Binder mutations against a G/U mismatch-specific DNA glycosylase

The target was the G/U mismatch-specific DNA glycosylase from Pseudomonadota.

Target sequence: MTESLPDIATRGLDVIFCGINPGLSAAASGHHFVGHSNRFWRVLHLAGFTPHQLRAEEDRSILSYGYGLTTVAGRPTAGVADLSAMEIAADAEAFRQRIASYAPGYVAFLGKMAYAALSGTRDLAWGAQPGLLEGARVWVLPNPSGRNRAFSLNALVEAYRQLRDELHAADAPPDGHPQA

Starting minibinder sequence: PSAEEKAILKVLEKQLDAVEKAIAKAIADGDKEAAFNLSEERLSIVLQIVDYESSELTVDGNN

In silico complex, binder last:
């Protein structure tokens, strides 16, 4: 029996958010970030990507805002530490092909590990990265897990808002800007 | 970070430098198998470095 977490993507999205791989509960439910400890949906709202906080069961609705969700590797695990570098590398070419097919404006990696695993790049800063990934611009965001103790909720919101502002540089500034 | 963490990171960075030089030599020698094996080793080292620097430990999230 195979559990999986399908991509939420169509061609031409403004940004696809990209994690490393599915969690076990996400794969069982078929919805991204279903776990209690994740802050993804809350941060997405507070940073101005969505007009209200979505529940994980509503994850496919992000397409209507121009956003998608994917992972580099496909195998569900209890935690990222259960993947080897070789396993992530084995999925990287198929992942690149999916990004080329989707042709998004940005790929936003959810943590430095996700982008490092794909790119082999060691010297990473948060935010915009040099170069393109299959034609897409690249942004690196802090991992949204509630257990990421390097980033408070407010720090996450600020980091995600920087991407939101970047996406709106060609459009009107976002309303819904989070309050401190 | 702790003195132990700085020491471990310094070792990993020296290993990265050494493996990158070994890859360049394998490519120059036309040794495809060595270049491939060394490139996998390089990725493993890079991920260890990123893990130490980013605090994306085992309790941080997959989707």
């Amino acid at each position: 029996m195979t559990e999986s977490l399908p991509d939420i993507a169509t061609r031409g999205l403004d940004v696809i958010f990209c994690g490393i791989n599915p969690g076990l509960s996400a794969a069982a439910s078929g919805h991204h970030f279903v776990g209690h400890s994740n802050r993804f949906w809350r941060v997405l709202h507070l940073a101005g990507f969505t007009p209200h906080q979505l529940r994980a069961e509503e994850d496919r609705s992000i397409l209507s805002y121009g956003y998608g969700l994917t992972t580099v590797a496909g195998r569900p695990t209890a935690g990222v530490a259960d993947l080897s570098a070789m396993e992530i590398a084995a999925d990287a070419e198929a992942f690149r092909q999916r990004i080329a097919s989707y042709a998004p404006g940005y790929v936003a990696f959810l943590g430095k590990m996700a982008y490092a695993a794909l790119s082999g790049t060691r010297d990473l800063a948060w935010g915009a990265q040099p170069g393109l990934l299959e034609g897409a611009r690249v942004w690196v965001l802090p991992n949204p897990s509630g257990r990421n103790r390097a980033f408070s909720l407010n720090a996450l919101v600020e980091a995600y808002r920087q991407l939101r502002d970047e996406l709106h540089a060609a459009d009107a500034p976002p309303d819904g800007h989070p309050q401190a | 970070p702790s003195a132990e963490e700085k020491a471990i990171l310094k070792v990993l960075e020296k290993q990265l430098d050494a493996v990158e030089k070994a890859i360049a030599k394998a490519i120059a020698d036309g040794d495809k198998e060595a270049a491939f094996n060394l490139s996998e080793e390089r990725l493993s080292i890079v991920l260890q470095i990123v893990d130490y620097e980013s605090s994306e430990l085992t309790v941080d999230g997959n989707n």

All structures and binding effects were computed, not measured.

The first mutant carried E40L and S55G and was predicted to bind much more tightly than the start. In binder helix 2, Glu40 had rested against target Met86, whereas Leu40 covered target Ala85 too, plausibly because a nonpolar side chain suits this patch. Binder loop position 55 only grazed the target before and after, but the binder's Leu43, Val50 and Glu56 gained contacts with target Ile88, Arg122 and Asn148, respectively. Neither mutation could be credited alone, and this mutant became the parent.

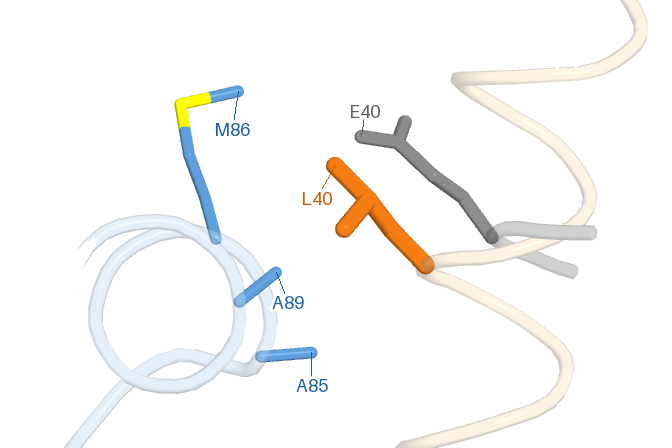
E40L is shown with the old side chain gray, the new one orange, and target Ala85, Met86 and Ala89 blue. In every panel, a dashed line is a polar contact in that particular model; the text goes by what most predictions agree on, which may be fewer bonds.

With L40W and N62T, predicted affinity decreased sharply from that of the parent. The binder's tail residue Asn62 had hydrogen-bonded to target Asn21, Pro22 and Thr77. The mutant could not be placed reliably, leaving its contacts unknown, but threonine may have missed those bonds, or tryptophan may have crowded target Ala85 and Met86.

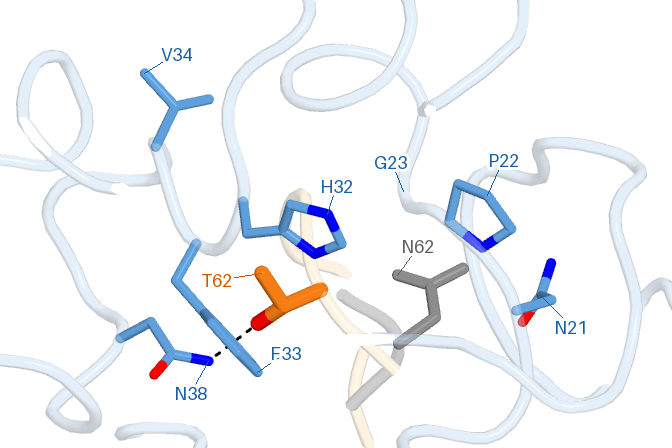
N62T is shown with target Asn21, Pro22, His32 and Phe33.

L16Q with N62H gave a far poorer predicted binder, with no dependable pose. Leu16, in binder helix 1, had only brushed target Arg122, so disruption of the hydrogen bonds from binder Asn62 seemed the likelier cause, although glutamine could also have unsettled the binder's fold.

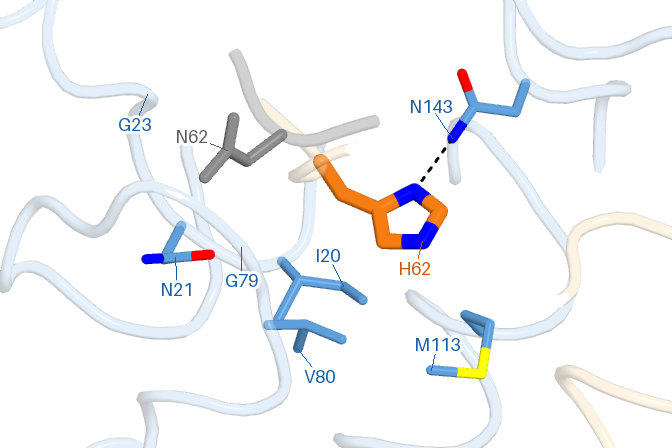
N62H appears beside target Asn21, Gly23 and Val80.

The L40M and R42V mutant was predicted to bind much more weakly. Arg42, in binder helix 2, had hydrogen-bonded to the backbone of target Gly120, which a valine side chain cannot do. Methionine kept position 40 nonpolar but made it more flexible. The mutant's placement was too uncertain to show which mattered.

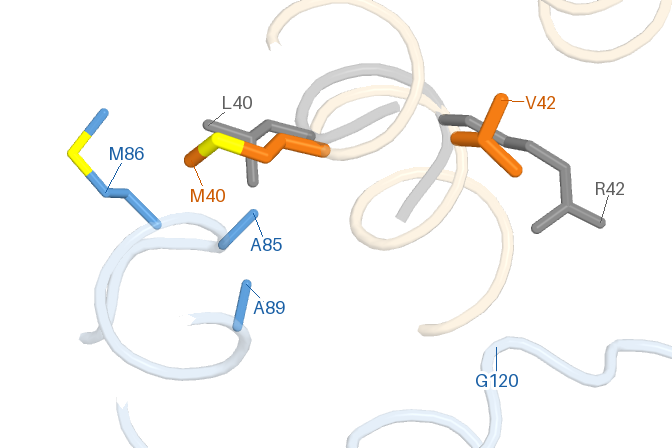
L40M and R42V are overlaid on the parent's pose near target Ala85, Met86 and Gly120.

S54E and N63Y greatly decreased predicted affinity. In binder helix 2, Glu54 kept serine's packing against target Lys112 and Trp126 and added a hydrogen bond to the Lys112 backbone. The binder's terminal Asn63 had hydrogen-bonded to target Asn21, His32, Phe33 and Thr70, while Tyr63 instead lay against target residues including Ile20, Phe33 and Leu110. Binder Val50 and Glu56 also lost contacts, so the new packing apparently did not repay what it displaced.

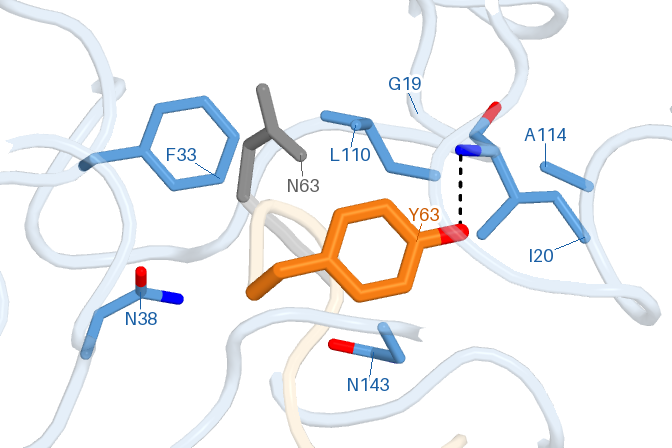
N63Y is shown near target Ile20, Phe33 and Leu110, with the parent overlaid on the mutant's pose.

L40V with L43M made a poorer predicted binder. In binder helix 2, Val40 still touched target Ala85 and Met86, and Met43 still touched target Ala85 and Ile88. These unchanged partners did not explain the decline, though side-chain shape may have mattered.

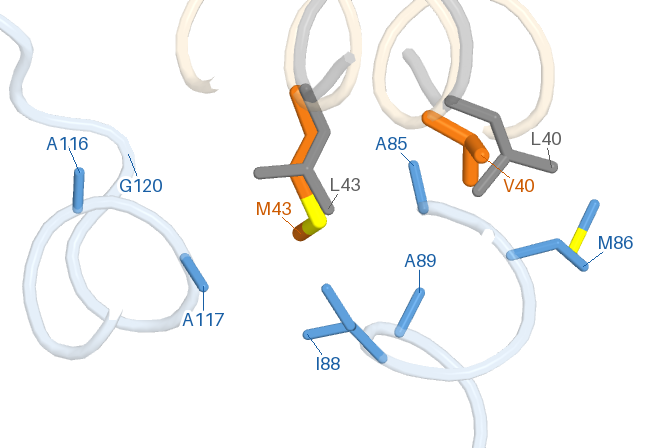
L40V and L43M appear with target Ala85, Met86 and Ile88.

The mutant combining L43Y and N62T was predicted to bind far more weakly, and its position on the target was unresolved. Tyrosine may have been too large where binder Leu43 had met target Ala85 and Ile88. However, threonine again put the tail's hydrogen bonds at risk, so either mutation could have been responsible.

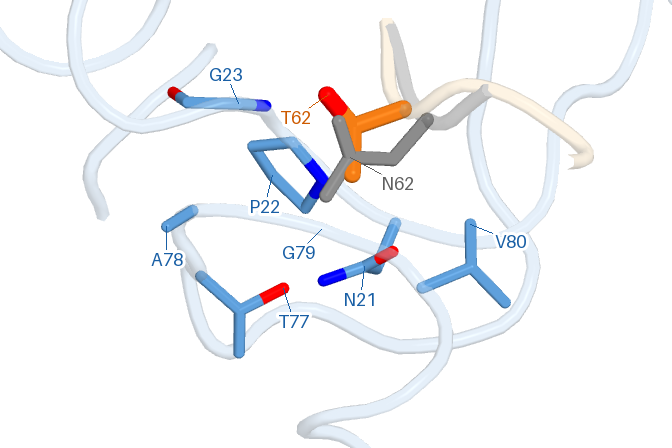
N62T is shown among target Asn21, Pro22, Thr77 and Val80.

After L47Q and L57F, predicted affinity decreased steeply. Leu47, in binder helix 2, had nestled against target Met113, Ala116 and Ala117, whereas binder loop residue Leu57 had only skimmed target Arg149. No trustworthy pose emerged, but burying glutamine's amide on a nonpolar surface would probably cost hydrogen bonds to water without replacing them.

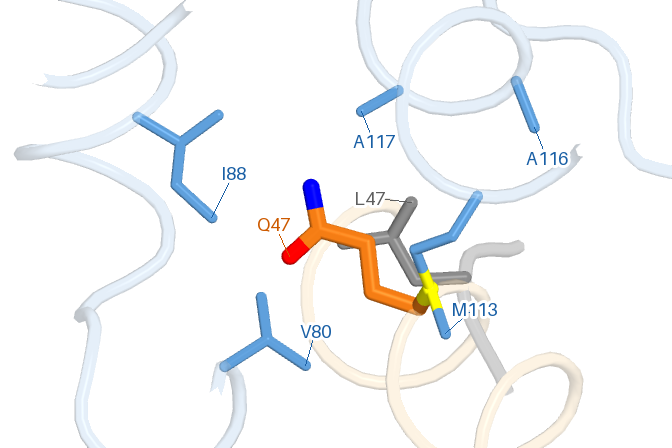
L47Q appears beside target Met113, Ala116 and Ala117.

L43E with N63S produced a much poorer predicted binder that could not be positioned with confidence. Glutamate brought a charge to where leucine had met the target's nonpolar Ala85 and Ile88, a likely penalty. The shorter serine may also have missed the hydrogen bond that binder Asn63 made to target His32.

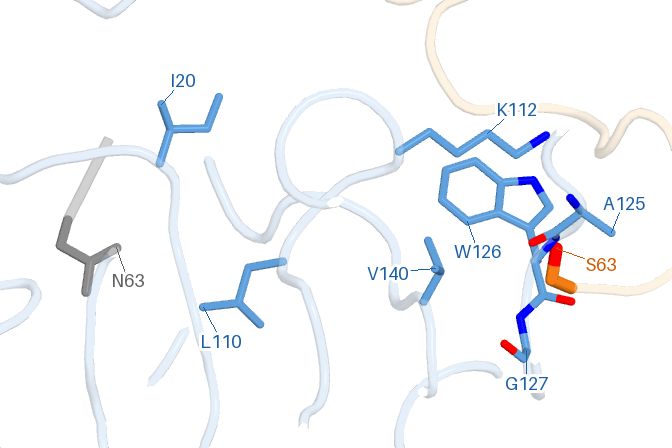
N63S is overlaid on the parent's pose, with target Ile20, Leu110, Lys112 and Trp126 drawn.

The L40I and E56Y mutant was predicted to bind more weakly. Binder Ile40 kept leucine's partners. Binder loop residue Glu56 had hydrogen-bonded to the backbones of target Lys112 and Asn143 and touched target Trp126 and Asn148, but Tyr56 held no lasting contact. That loss was the likelier cause, and a new contact between binder Leu57 and target Asn148 apparently did not compensate.

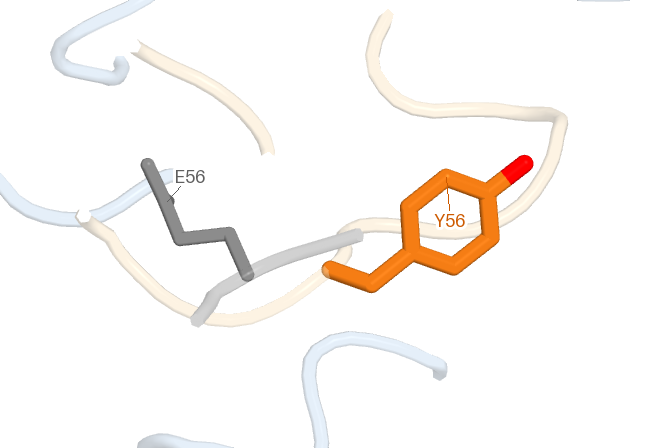
E56Y is shown with the parent overlaid on the mutant's pose and no target residue near enough to draw.

Pairing V46Y with N63L yielded a far poorer predicted binder, whose placement was unreliable. Val46, in binder helix 2, had leaned on target Arg122, where a tyrosine ring may not have fitted. In the binder's tail, leucine resembled asparagine in size but lacked its hydrogen-bonding amide, offering a second possible cause.

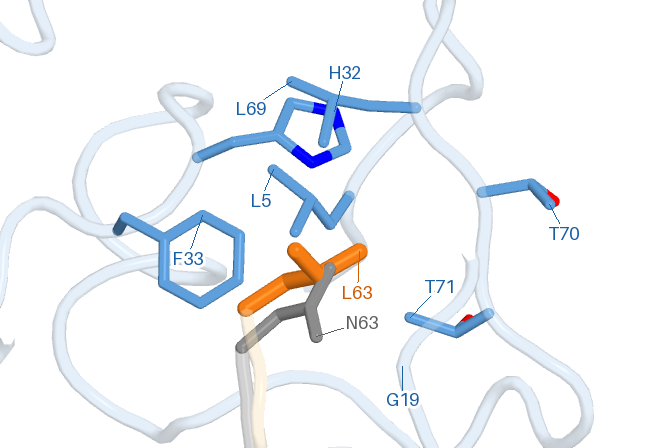
N63L is shown with target His32, Phe33, Thr70 and Thr71.

E5A and L57S left predicted affinity about the same, and the parent was kept. Position 5, in binder helix 1, had no persistent target contact with either side chain. Binder position 57 exchanged a glancing contact with target Arg149 for similar ones with Arg147 and Asn148, and binder Ser54 lost its packing against target Trp126. Neither original side chain appeared essential.

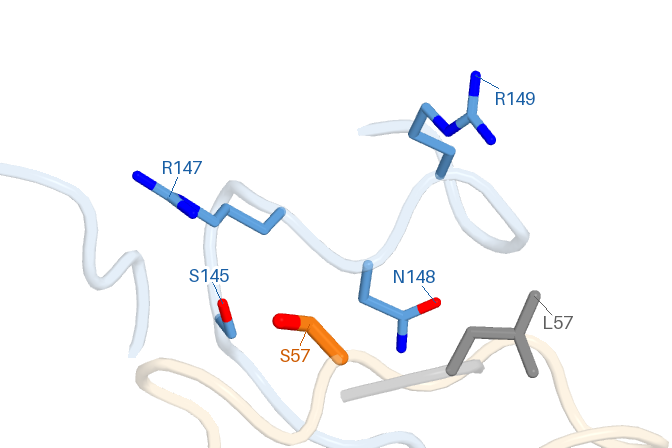
L57S appears near target Ser145, Arg147, Asn148 and Arg149.

The mutant bearing I49V and E53F was predicted to bind much more weakly than the parent. In binder helix 2, Ile49 had only lightly met target Arg122, while Glu53 had formed a salt bridge with it. The new contacts could not be established, but phenylalanine has no charge to pair with arginine, making the loss of that bridge the more plausible explanation.

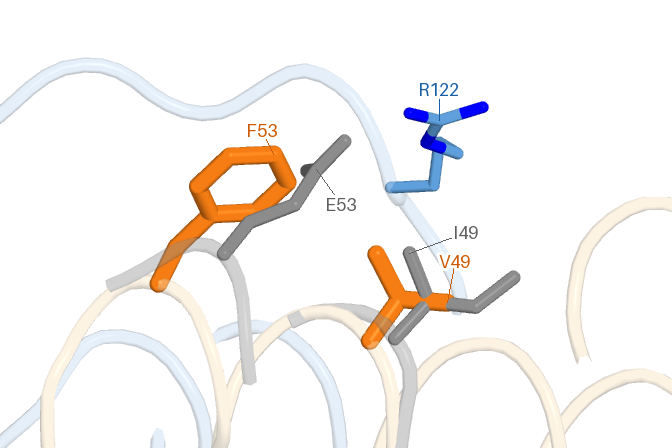
I49V and E53F are overlaid on the parent's pose beside target Arg122.

With E5K and E56K, predicted affinity decreased greatly, and no convincing pose was found. Binder Glu5 had made no lasting contact with the target, so suspicion fell on position 56. Glutamate can accept hydrogen bonds from backbone NH groups, whereas lysine's charged side chain cannot, which may have broken the links to target Lys112 and Asn143.

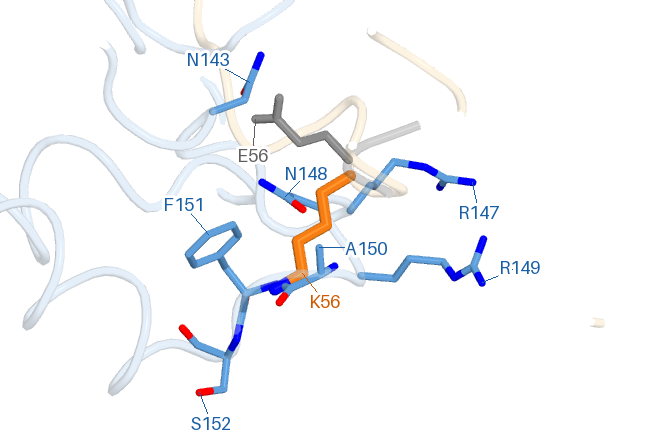
E56K is overlaid on the parent's pose near target Asn143, Arg147, Asn148 and Arg149.

L43Y together with S44Y made a much poorer predicted binder, of uncertain placement. In binder helix 2, Leu43 had sat against target Ala85 and Ile88, and Ser44 had just reached Ala85. Two adjacent aromatic rings may have been too bulky to let the binder and target helices approach closely.

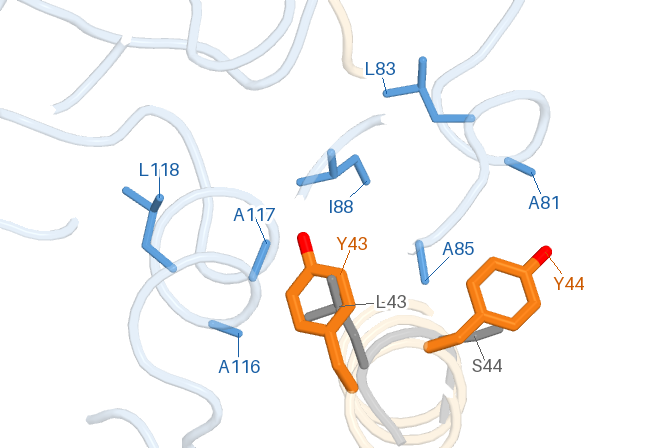
L43Y and S44Y are shown with target Ala81, Leu83, Ala85 and Ile88.

E5D and D51G greatly increased predicted affinity, and this mutant replaced the parent. Binder position 5 still held no steady contact. In binder helix 2, Asp51 had pressed against target Met113, which Gly51 scarcely reached, and the pose shifted. Binder Phe36 now met target Met86, while binder Glu56 gained packing against target Met113 and a hydrogen bond to its backbone. In exchange, Glu56 gave up its hydrogen bond to target Asn143 and its contacts with Trp126 and Asn148. Removing a charged side chain from beside a methionine may have let the binder settle more favorably, although D51G was never tested alone.

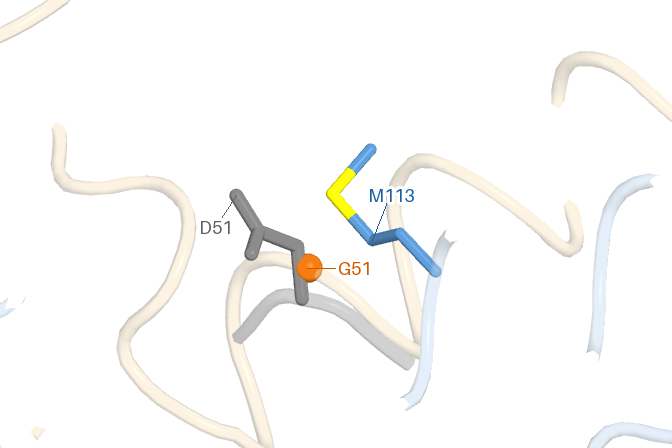
D51G appears beside target Met113.

The best design overall carried E5D, E40L, D51G and S55G and was predicted to bind far more tightly than the start, with a confidently modelled interface.

Final minibinder sequence: PSAEDKAILKVLEKQLDAVEKAIAKAIADGDKEAAFNLSLERLSIVLQIVGYESGELTVDGNN

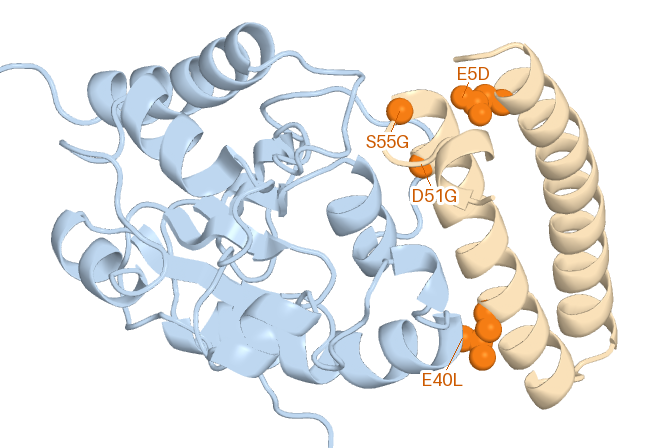
The whole final complex is shown with the target pale blue, the binder pale orange, and the side chains that differ from the start as orange spheres.

Against this target, the predictions favored a binder helix with a face of medium-sized nonpolar side chains. The binder's Leu40 and Leu43, joined by Phe36, covered target Ala85, Met86 and Ile88, while its Leu47 and Val50 covered the patch around target Met113 and Ala116. Target Arg122 was held by salt bridges from binder Glu13 and Glu53 and by packing from binder Val46, Ile49 and Val50. Binder Ser54 lay against target Lys112 and Trp126. Hydrogen bonds to the target's backbone came from binder Arg42, at Gly120, and binder Glu56, at Lys112 and Met113. The best design had glycine at positions 51 and 55, and no longer had an acidic side chain at 40.

Because mutations came in pairs, the lessons for single positions remained inferences. The predictions disfavored mutants with aromatic bulk at binder positions 40, 43, 44 or 46, a charged or polar group at 43 or 47, or the loss of Arg42, Glu53 or Glu56. Every mutant that replaced binder Asn62 or Asn63 also fared far worse, which argued for caution in changing the tail, although neither residue was among the final design's interface contacts.